The target is a GPI inositol-deacylase PGAP1-like alpha/beta domain-containing protein from Chloracidobacterium, possibly just one domain of it. Its binding site spans helices and loops, and the binder is a 121-residue nanobody.

Target sequence: MPSPIVIIAGHFLEWRAYAPLAQRLRAAPFRRRVWIAPIEPYHWWQSSGANFRPVIDVMAACIERVADETGETVTVIGHSAGGRLARKFLGEDDYCGRRYAGHRFVNTLACLGTPHHSWAAASSVSTRWANEHYPGAFFAPKIRYVSVTSRYIKGDRQGTLAERAAYAMYESLLAAPGDVWGDGIVPEPCMTLDGAEVIQLEGVYHLPVPLTTWYDAPQILPQWAANI

Starting nanobody: EVQLVESGGGLVKPGGSLRLSCAASGFTIRRASSAWFRQAPGKEREFVSAISSYGRTGYVDSVKGRFTISRDNAKNSLYLQMNSLRAEDTAVYYCAAVAYDEARLFIAEYWGQGTLVTVSS

Predicted starting complex, target first:
């Protein structure tokens, strides 16, 4: 029986936005046991600078409870910033006054569009901390790391409105020209994690929003979720 | 096009009350997560209270039991009722909201300009 899944929300997304993904993972053919960590938007607002404990404490409580109730280690699906924060949860170093040692409860970390790297000044402190303390697939092979990425749109400063918007988003994260492929928000170079398995998708947008294809789409979900 | 405009700040004695208002335009407050922040002189901006699009509220510990966040969907407005005010509540108070921006296809964060609350004898 595949391990239980805990889904971790991305920046400012609330857990209910992930209900369609959870429902499809629970249904045939996947038939997974799925929980969503009850992260609310205000947990992100309570987080500041380098201190994301308000979010990480919620994911930790959820993962630990699921592991305790099932007697099993869990698969974590981290969306966007949620995947990066899950890397902090896995480790044993003191983080803002707490040691999580989450590696004891997790067998797989699957990251959906996670910006593992960022050179933007505003976000680089948190990203740098995670990369300095837990570089790459730090707990491999005990923990299987999977980076799920997508080429949705290439940034183009001279392009359509959407291409110019993507260019600006990519430029801000890279601190360099944004004429690269990405998922519309996160440029491809930011989604790499050394030692992780890579599943590169096409046409999948970063956010689960109307009129876009997201990771939960029936034609997309089998491409990445079948092996986690 | 999106605007958040705070009002209701002023000078009040310790133990007094104020009600802050935040009028939203350019988006529907019912569909947003909204919050109040404050910034005291020489300090970093800090979270005070939030209300989700589903009506769930949260508060920083220092204001629990004294402050109440609410919204009026018909007036597209957010409120913060502040009771039992203390000198340490002196700050510029900011309204904030997070909503999906259809034109840019991402989650956008909007901020007001702030309203000053001074608690002093």
């Amino acid at each position: 029986m595949p391990s239980p899944i805990v889904i971790i929300a991305g920046h400012f997304l609330e857990w209910r936005a992930y209900a369609p993904l959870a429902q499809r993972l629970r249904a045939a053919p996947f038939r997974r046991r799925v929980w969503i960590a009850p992260i609310e938007p205000y947990h992100w607002w309570q987080s500041s600078g380098a201190n994301f404990r308000p979010v990480i404490d919620v994911m930790a409580a959820c993962i630990e409870r699921v592991a305790d109730e099932t007697g099993e280690t869990v698969t974590v699906i981290g969306h966007s910033a949620g995947g990066r924060l899950a890397r902090k949860f896995l480790g044993e170093d003191d983080y803002c006054g707490r040691r999580y040692a989450g590696h004891r409860f997790v067998n797989t970390l699957a990251c959906l569009g996670t910006p593992h790297h960022s050179w933007a000044a505003a976000s680089s402190v948190s990203t740098r901390w995670a990369n300095e303390h837990y570089p790459g697939a730090f707990f491999a092979p005990k923990i299987r790391y999977v980076s799920v990425t997508s080429r949705y749109i290439k940034g183009d400063r001279q392009g359509t409105l959407a291409e110019r918007a993507a260019y600006a988003m990519y430029e801000s994260l890279l601190a360099a020209p944004g004429d690269v492929w990405g998922d519309g928000i996160v440029p491809e170079p930011c989604m790499t994690l050394d030692g992780a398995e890579v599943i590169q998708l096409e046409g999948v947008y970063h956010l689960p929003v109307p009129l876009t294809t997201w990771y939960d789409a029936p034609q997309i979900l089998p491409q990445w979720a079948a092996n986690i | 096009e999106v605007q958040l405009v705070e009002s209701g700040g002023g000078l009040v004695k310790p133990g007094g009350s104020l009600r802050l208002s935040c009028a939203a335009s350019g988006f529907t407050i019912r569909r947003a997560s909204s919050a109040w922040f404050r910034q005291a002189p020489g300090k970093e901006r800090e979270f005070v209270s939030a209300i989700s699009s589903y009506g769930r509220t949260g508060y920083v510990d220092s204001v629990k039991g004294r402050f109440t966040i609410s919204r009026d969907n018909a007036k597209n407005s957010l409120y913060l009722q502040m009771n039992s005010l203390r000198a340490e509540d002196t700050a510029v108070y900011y309204c904030a909201a997070v909503a999906y921006d259809e034109a840019r296809l991402f989650i956008a964060e909007y901020w007001g300009q702030g309203t000053l609350v001074t608690v002093s004898s």

All structures and binding changes here are computed, not measured. Numbering runs sequentially along each chain and follows no antibody scheme. Each mutant is made from, and compared with, the baseline, meaning the best nanobody so far.

Q: Phe106, in the binder's CDR3 loop, rests against target Ile185. What does F106L do?

A: Predicted binding is improved, and F106L enters the baseline. Leu106 only grazes target Leu207, so the contacts do not explain the gain, though a smaller hydrophobic side chain may be easier to accommodate.

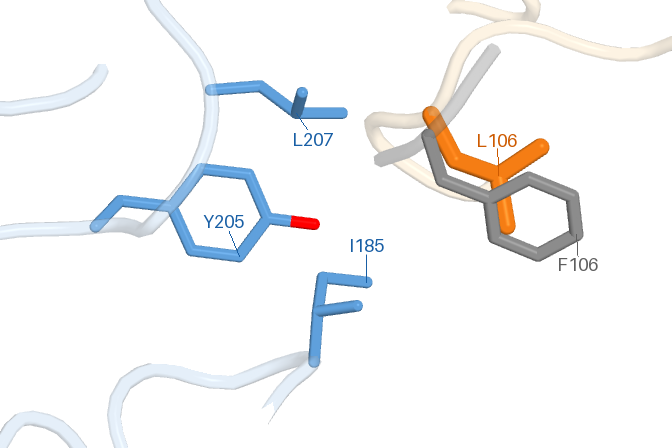
F106L near target Ile185, Tyr205 and Leu207, with the old side chain gray, the new one orange and target residues blue. Throughout, dashed lines are the polar contacts of just the one model drawn; only those that persist from model to model count as bonds in the text.

Q: CDR3 Val98 touches target Phe12 and Trp45. How does V98A fare?

A: It is predicted to be neutral and is not kept. Alanine reaches both rings, which may be why the smaller side chain suffices. Target Trp45 swaps its hydrogen-bond partner from binder Glu109 to Ser33.

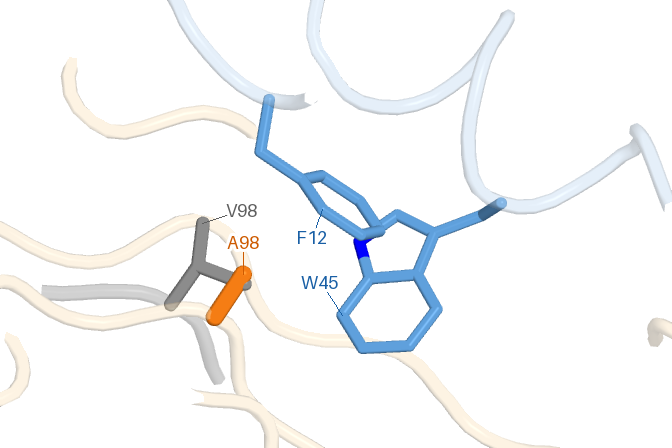
V98A beside target Phe12 and Trp45.

Q: CDR1 Ser33 meets target Pro41 and Trp45, CDR2 Gly58 brushes target Tyr42, and CDR3 Ile107 lies against target Leu13. What follows from S33Q+G58M+I107W?

A: The mutant ranks far lower and cannot be placed reliably on the target. Three larger side chains may crowd the interface, but none can be blamed individually.

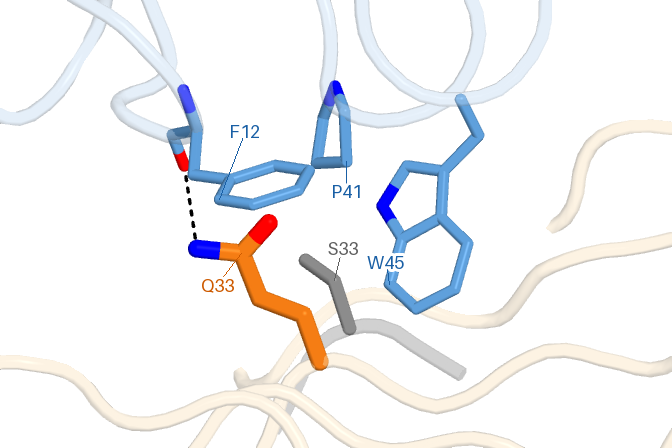
S33Q with target Phe12, Pro41 and Trp45.

Q: CDR3 Arg104 makes only glancing contact with target Tyr205. What is the effect of R104F?

A: Predicted binding is sharply reduced. Phe104 merely skims target Ala165 and Tyr205, although binder Leu106's neighbour Ile107 gains contact with target Leu207. Arginine's charge or polarity may matter in a way the contacts do not show.

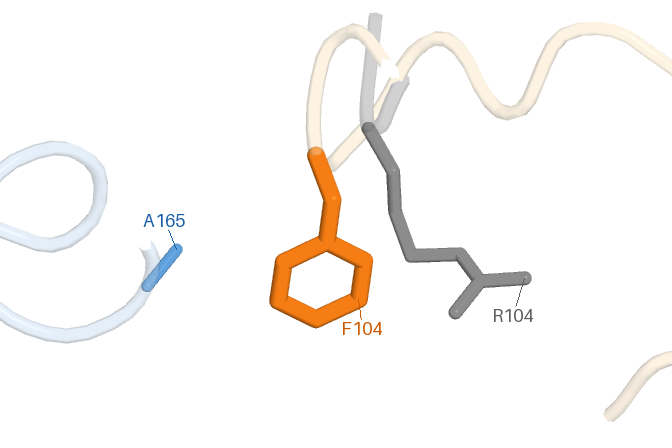
R104F near target Ala165.

Q: CDR2 Tyr54 leans on target Glu14 and Arg16. How does Y54S compare?

A: It ranks lower. Ser54 touches and hydrogen-bonds to target Arg16 but gives up the packing against Glu14. In this baseline, the new bond apparently does not make up for the ring.

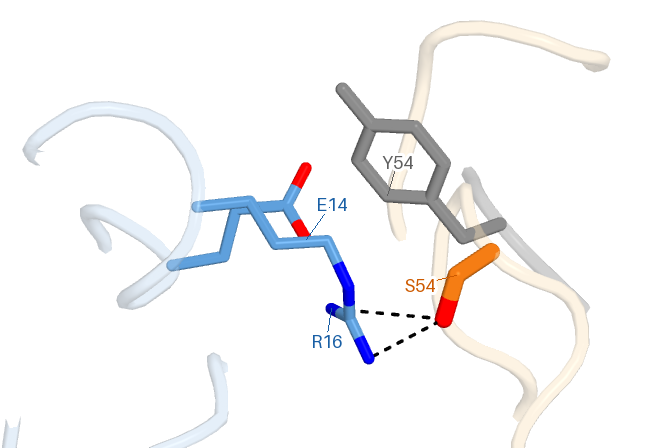
Y54S beside target Glu14 and Arg16.

Q: What happens when R104L puts leucine in place of the arginine grazing target Tyr205?

A: The mutation is predicted to be strongly deleterious. Leu104 keeps that faint contact, but the nanobody shifts. Binder Phe47 loses target Tyr42, and binder Glu109 loses both target Phe12 and its hydrogen bond to Trp45. Arg104 may therefore help set the binding orientation.

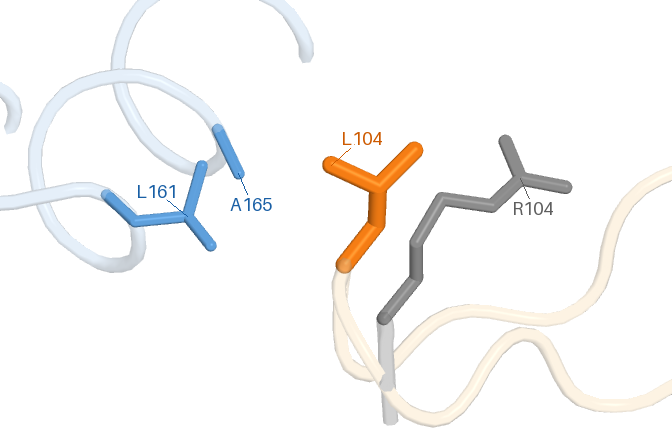
R104L near target Leu161 and Ala165.

Q: Binder Tyr59 has no lasting target contact, Ala97 lightly touches target Trp45, and Ile107 meets target Leu13. What does Y59H+A97P+I107F do?

A: It is predicted to impair binding severely, and no dependable binding arrangement emerges. Proline could distort the start of CDR3, or phenylalanine could be too bulky, but the three effects cannot be separated.

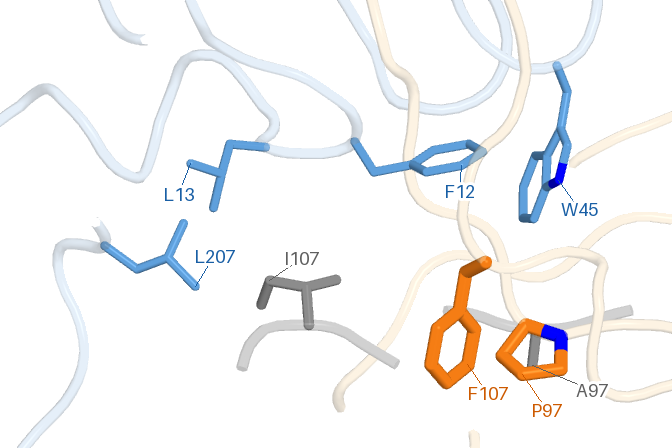
I107F and A97P, overlaid on the baseline's pose, with target Phe12, Leu13, Trp45 and Leu207.

Q: I107L changes only the branching of the side chain against target Leu13. Does that matter?

A: It is predicted to be beneficial and joins F106L in the baseline. Leu107 reaches target Phe12 as well as Leu13, suggesting that its shape suits this hydrophobic patch. Binder Ser52 now meets target Pro41, and binder Ser33 takes over the hydrogen bond to target Trp45 from Glu109, which also leaves target Phe12.

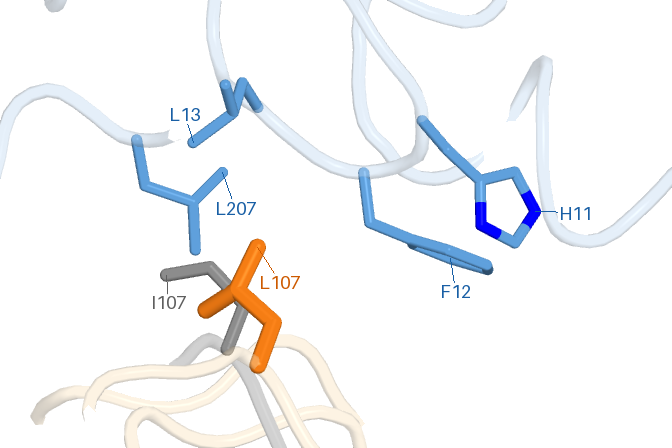
I107L among target His11, Phe12, Leu13 and Leu207.

Q: CDR2 Arg56 sits against target Glu40. What comes of R56S?

A: Predicted binding is essentially unchanged, so arginine stays. Ser56 hardly reaches Glu40, and binder Ser53 loses a hydrogen bond to target Glu14. Arginine's attraction to Glu40 may be offset by the positive charge of nearby target Arg16.

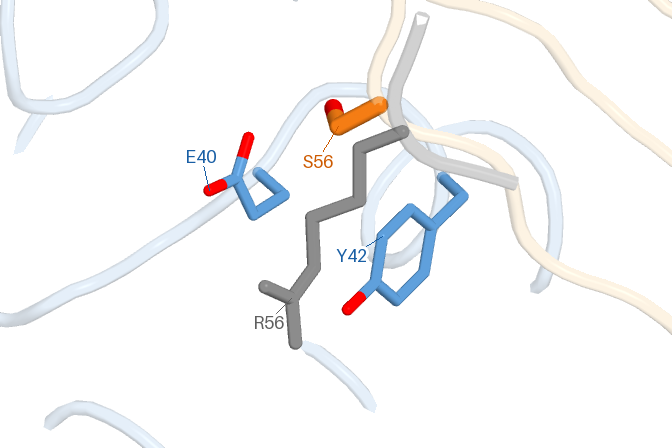
R56S beside target Glu40 and Tyr42.

Q: CDR3 Ala103 makes no consistent contact with the target. How does A103R rank?

A: It ranks far lower. Arg103 also finds no steady partner, so the effect is probably indirect. Binder Ser33 and Ala96 lose their hydrogen bond and packing, respectively, with target Trp45, and binder Ser52 leaves target Pro41, while binder Glu109 regains its earlier contacts.

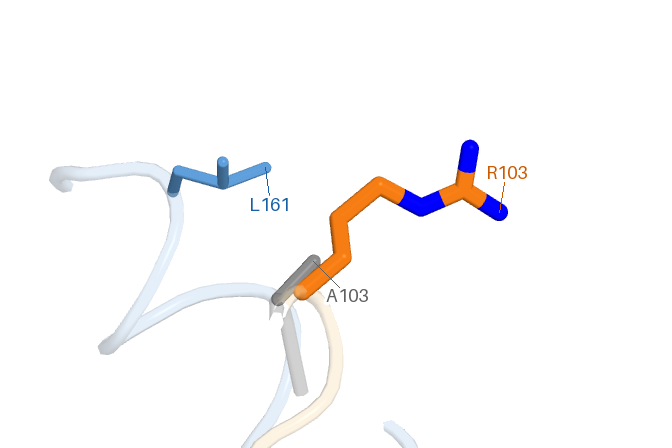
A103R near target Leu161.

Q: Binder Ser52 touches target Pro41, Tyr100 touches target Val209, and Leu105 holds target Tyr205 through packing and a backbone hydrogen bond. What about S52D+Y100F+L105E?

A: The combination is predicted to be highly damaging, leaving the nanobody's placement uncertain. Two new negative charges beside largely nonpolar surfaces are a plausible cause, though no mutation is isolated.

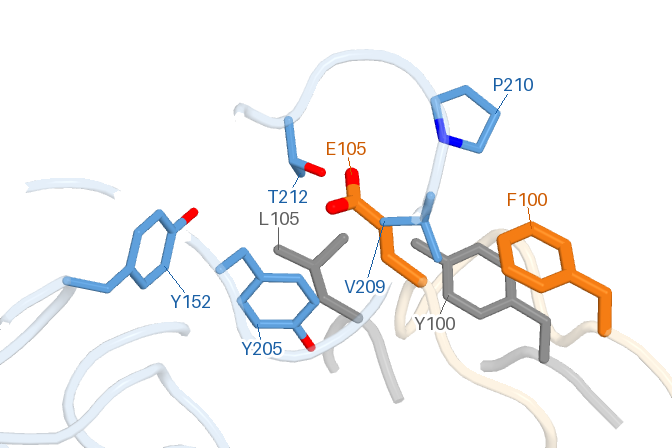
L105E and Y100F with target Tyr152, Tyr205, Val209, Pro210 and Thr212.

Q: R104W replaces the arginine skimming target Tyr205 with tryptophan. What is the result?

A: Predicted binding is reduced. Trp104 settles against target Ala165, while binder Leu107 loses target Phe12. The added packing may explain why tryptophan costs less than phenylalanine or leucine does in the earlier baseline, but none matches arginine.

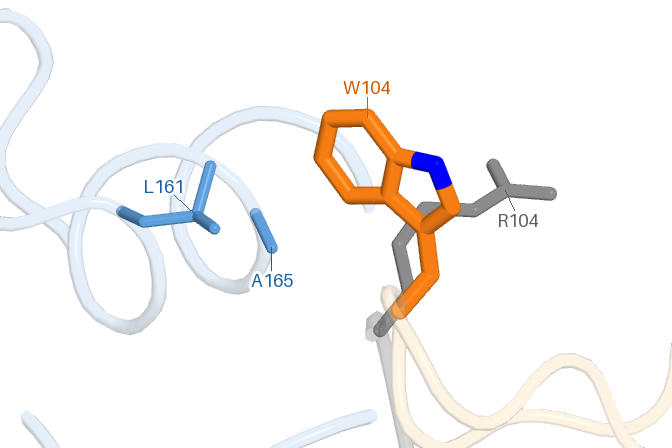
R104W near target Leu161 and Ala165.

Q: Binder Tyr100 rests on target Val209, while Ala103 and Glu109 currently lack steady target contacts. How does Y100F+A103R+E109F fare?

A: It ranks higher, and all three mutations are carried forward. Phe100 keeps the Val209 contact, Arg103 has no stable partner, and Phe109 lies against target His11 and Phe12. That aromatic packing is a plausible source of the gain, but E109F is not tested alone. A103R is strongly deleterious by itself in the predictions, so its cost is either outweighed or changed by the other mutations.

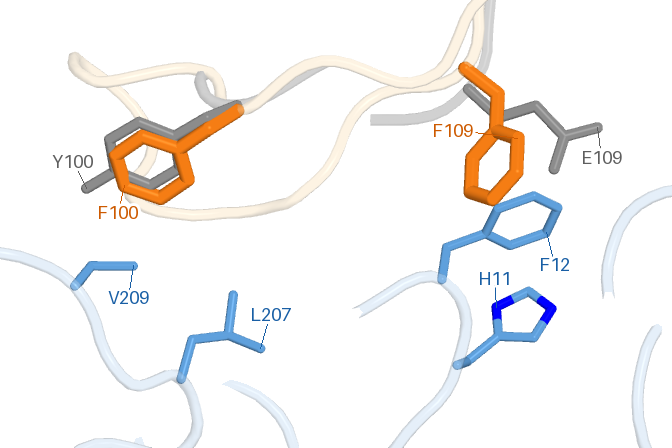
E109F and Y100F with target His11, Phe12, Leu207 and Val209.

Q: CDR3 Leu105 lies along target Tyr205 and hydrogen-bonds to it through the backbone. What does L105N do?

A: Predicted binding is greatly reduced. Asn105 retains both interactions, but binder Leu107 loses target Phe12. A polar amide probably matches the tyrosine ring less well and may unsettle the loop.

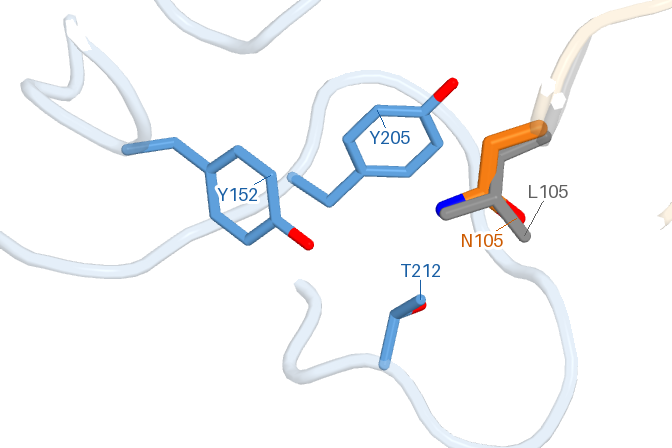
L105N among target Tyr152, Tyr205 and Thr212.

Q: Binder Tyr54 still contacts target Glu14 and Arg16. What does Y54S do in the present baseline?

A: Here it is predicted to be neutral, and tyrosine is retained. Ser54 only brushes those residues, and binder Phe47 loses target Tyr42. The contacts do not explain the difference from the earlier Y54S mutant, but the ring's value appears to depend on the rest of the binder.

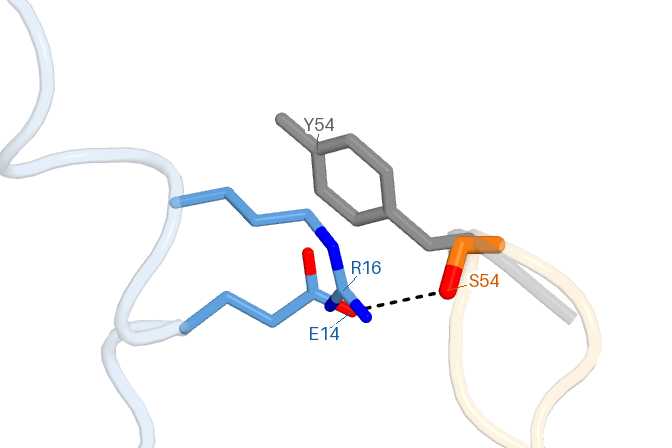
Y54S with target Glu14 and Arg16.

The best design overall is Y100F+A103R+F106L+I107L+E109F. It ranks far higher than the start, and its interface is predicted with confidence.

Final nanobody: EVQLVESGGGLVKPGGSLRLSCAASGFTIRRASSAWFRQAPGKEREFVSAISSYGRTGYVDSVKGRFTISRDNAKNSLYLQMNSLRAEDTAVYYCAAVAFDERRLLLAFYWGQGTLVTVSS

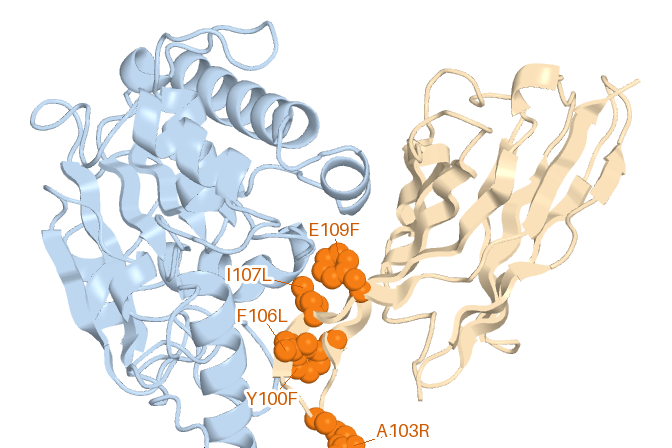
The final complex, with the target pale blue, the binder pale orange and side chains that differ from the start as orange spheres.

The predictions favor a binder that surrounds target Trp45 with small side chains (Ser33, Ala35, Ala50, Ala96 and Val98) and the framework rings of Phe37 and Phe47, with Ser33 supplying a hydrogen bond. They also favor a hydrophobic CDR3 face: Phe100 on target Val209, Leu105 on target Tyr205, Leu106 on target Ile185 in the final model, Leu107 on target Phe12 and Leu13, and Phe109 on target His11 and Phe12. Binder positions 56 and 98 tolerate smaller residues, whereas position 54 does so only in some settings.

The predictions argue against hydrophobic replacements for binder Arg104, asparagine at 105, and A103R on its own. They also disfavor the tested combinations that bring bulk or proline near target Trp45 and Leu13, or acidic side chains beside target Pro41 and Tyr205.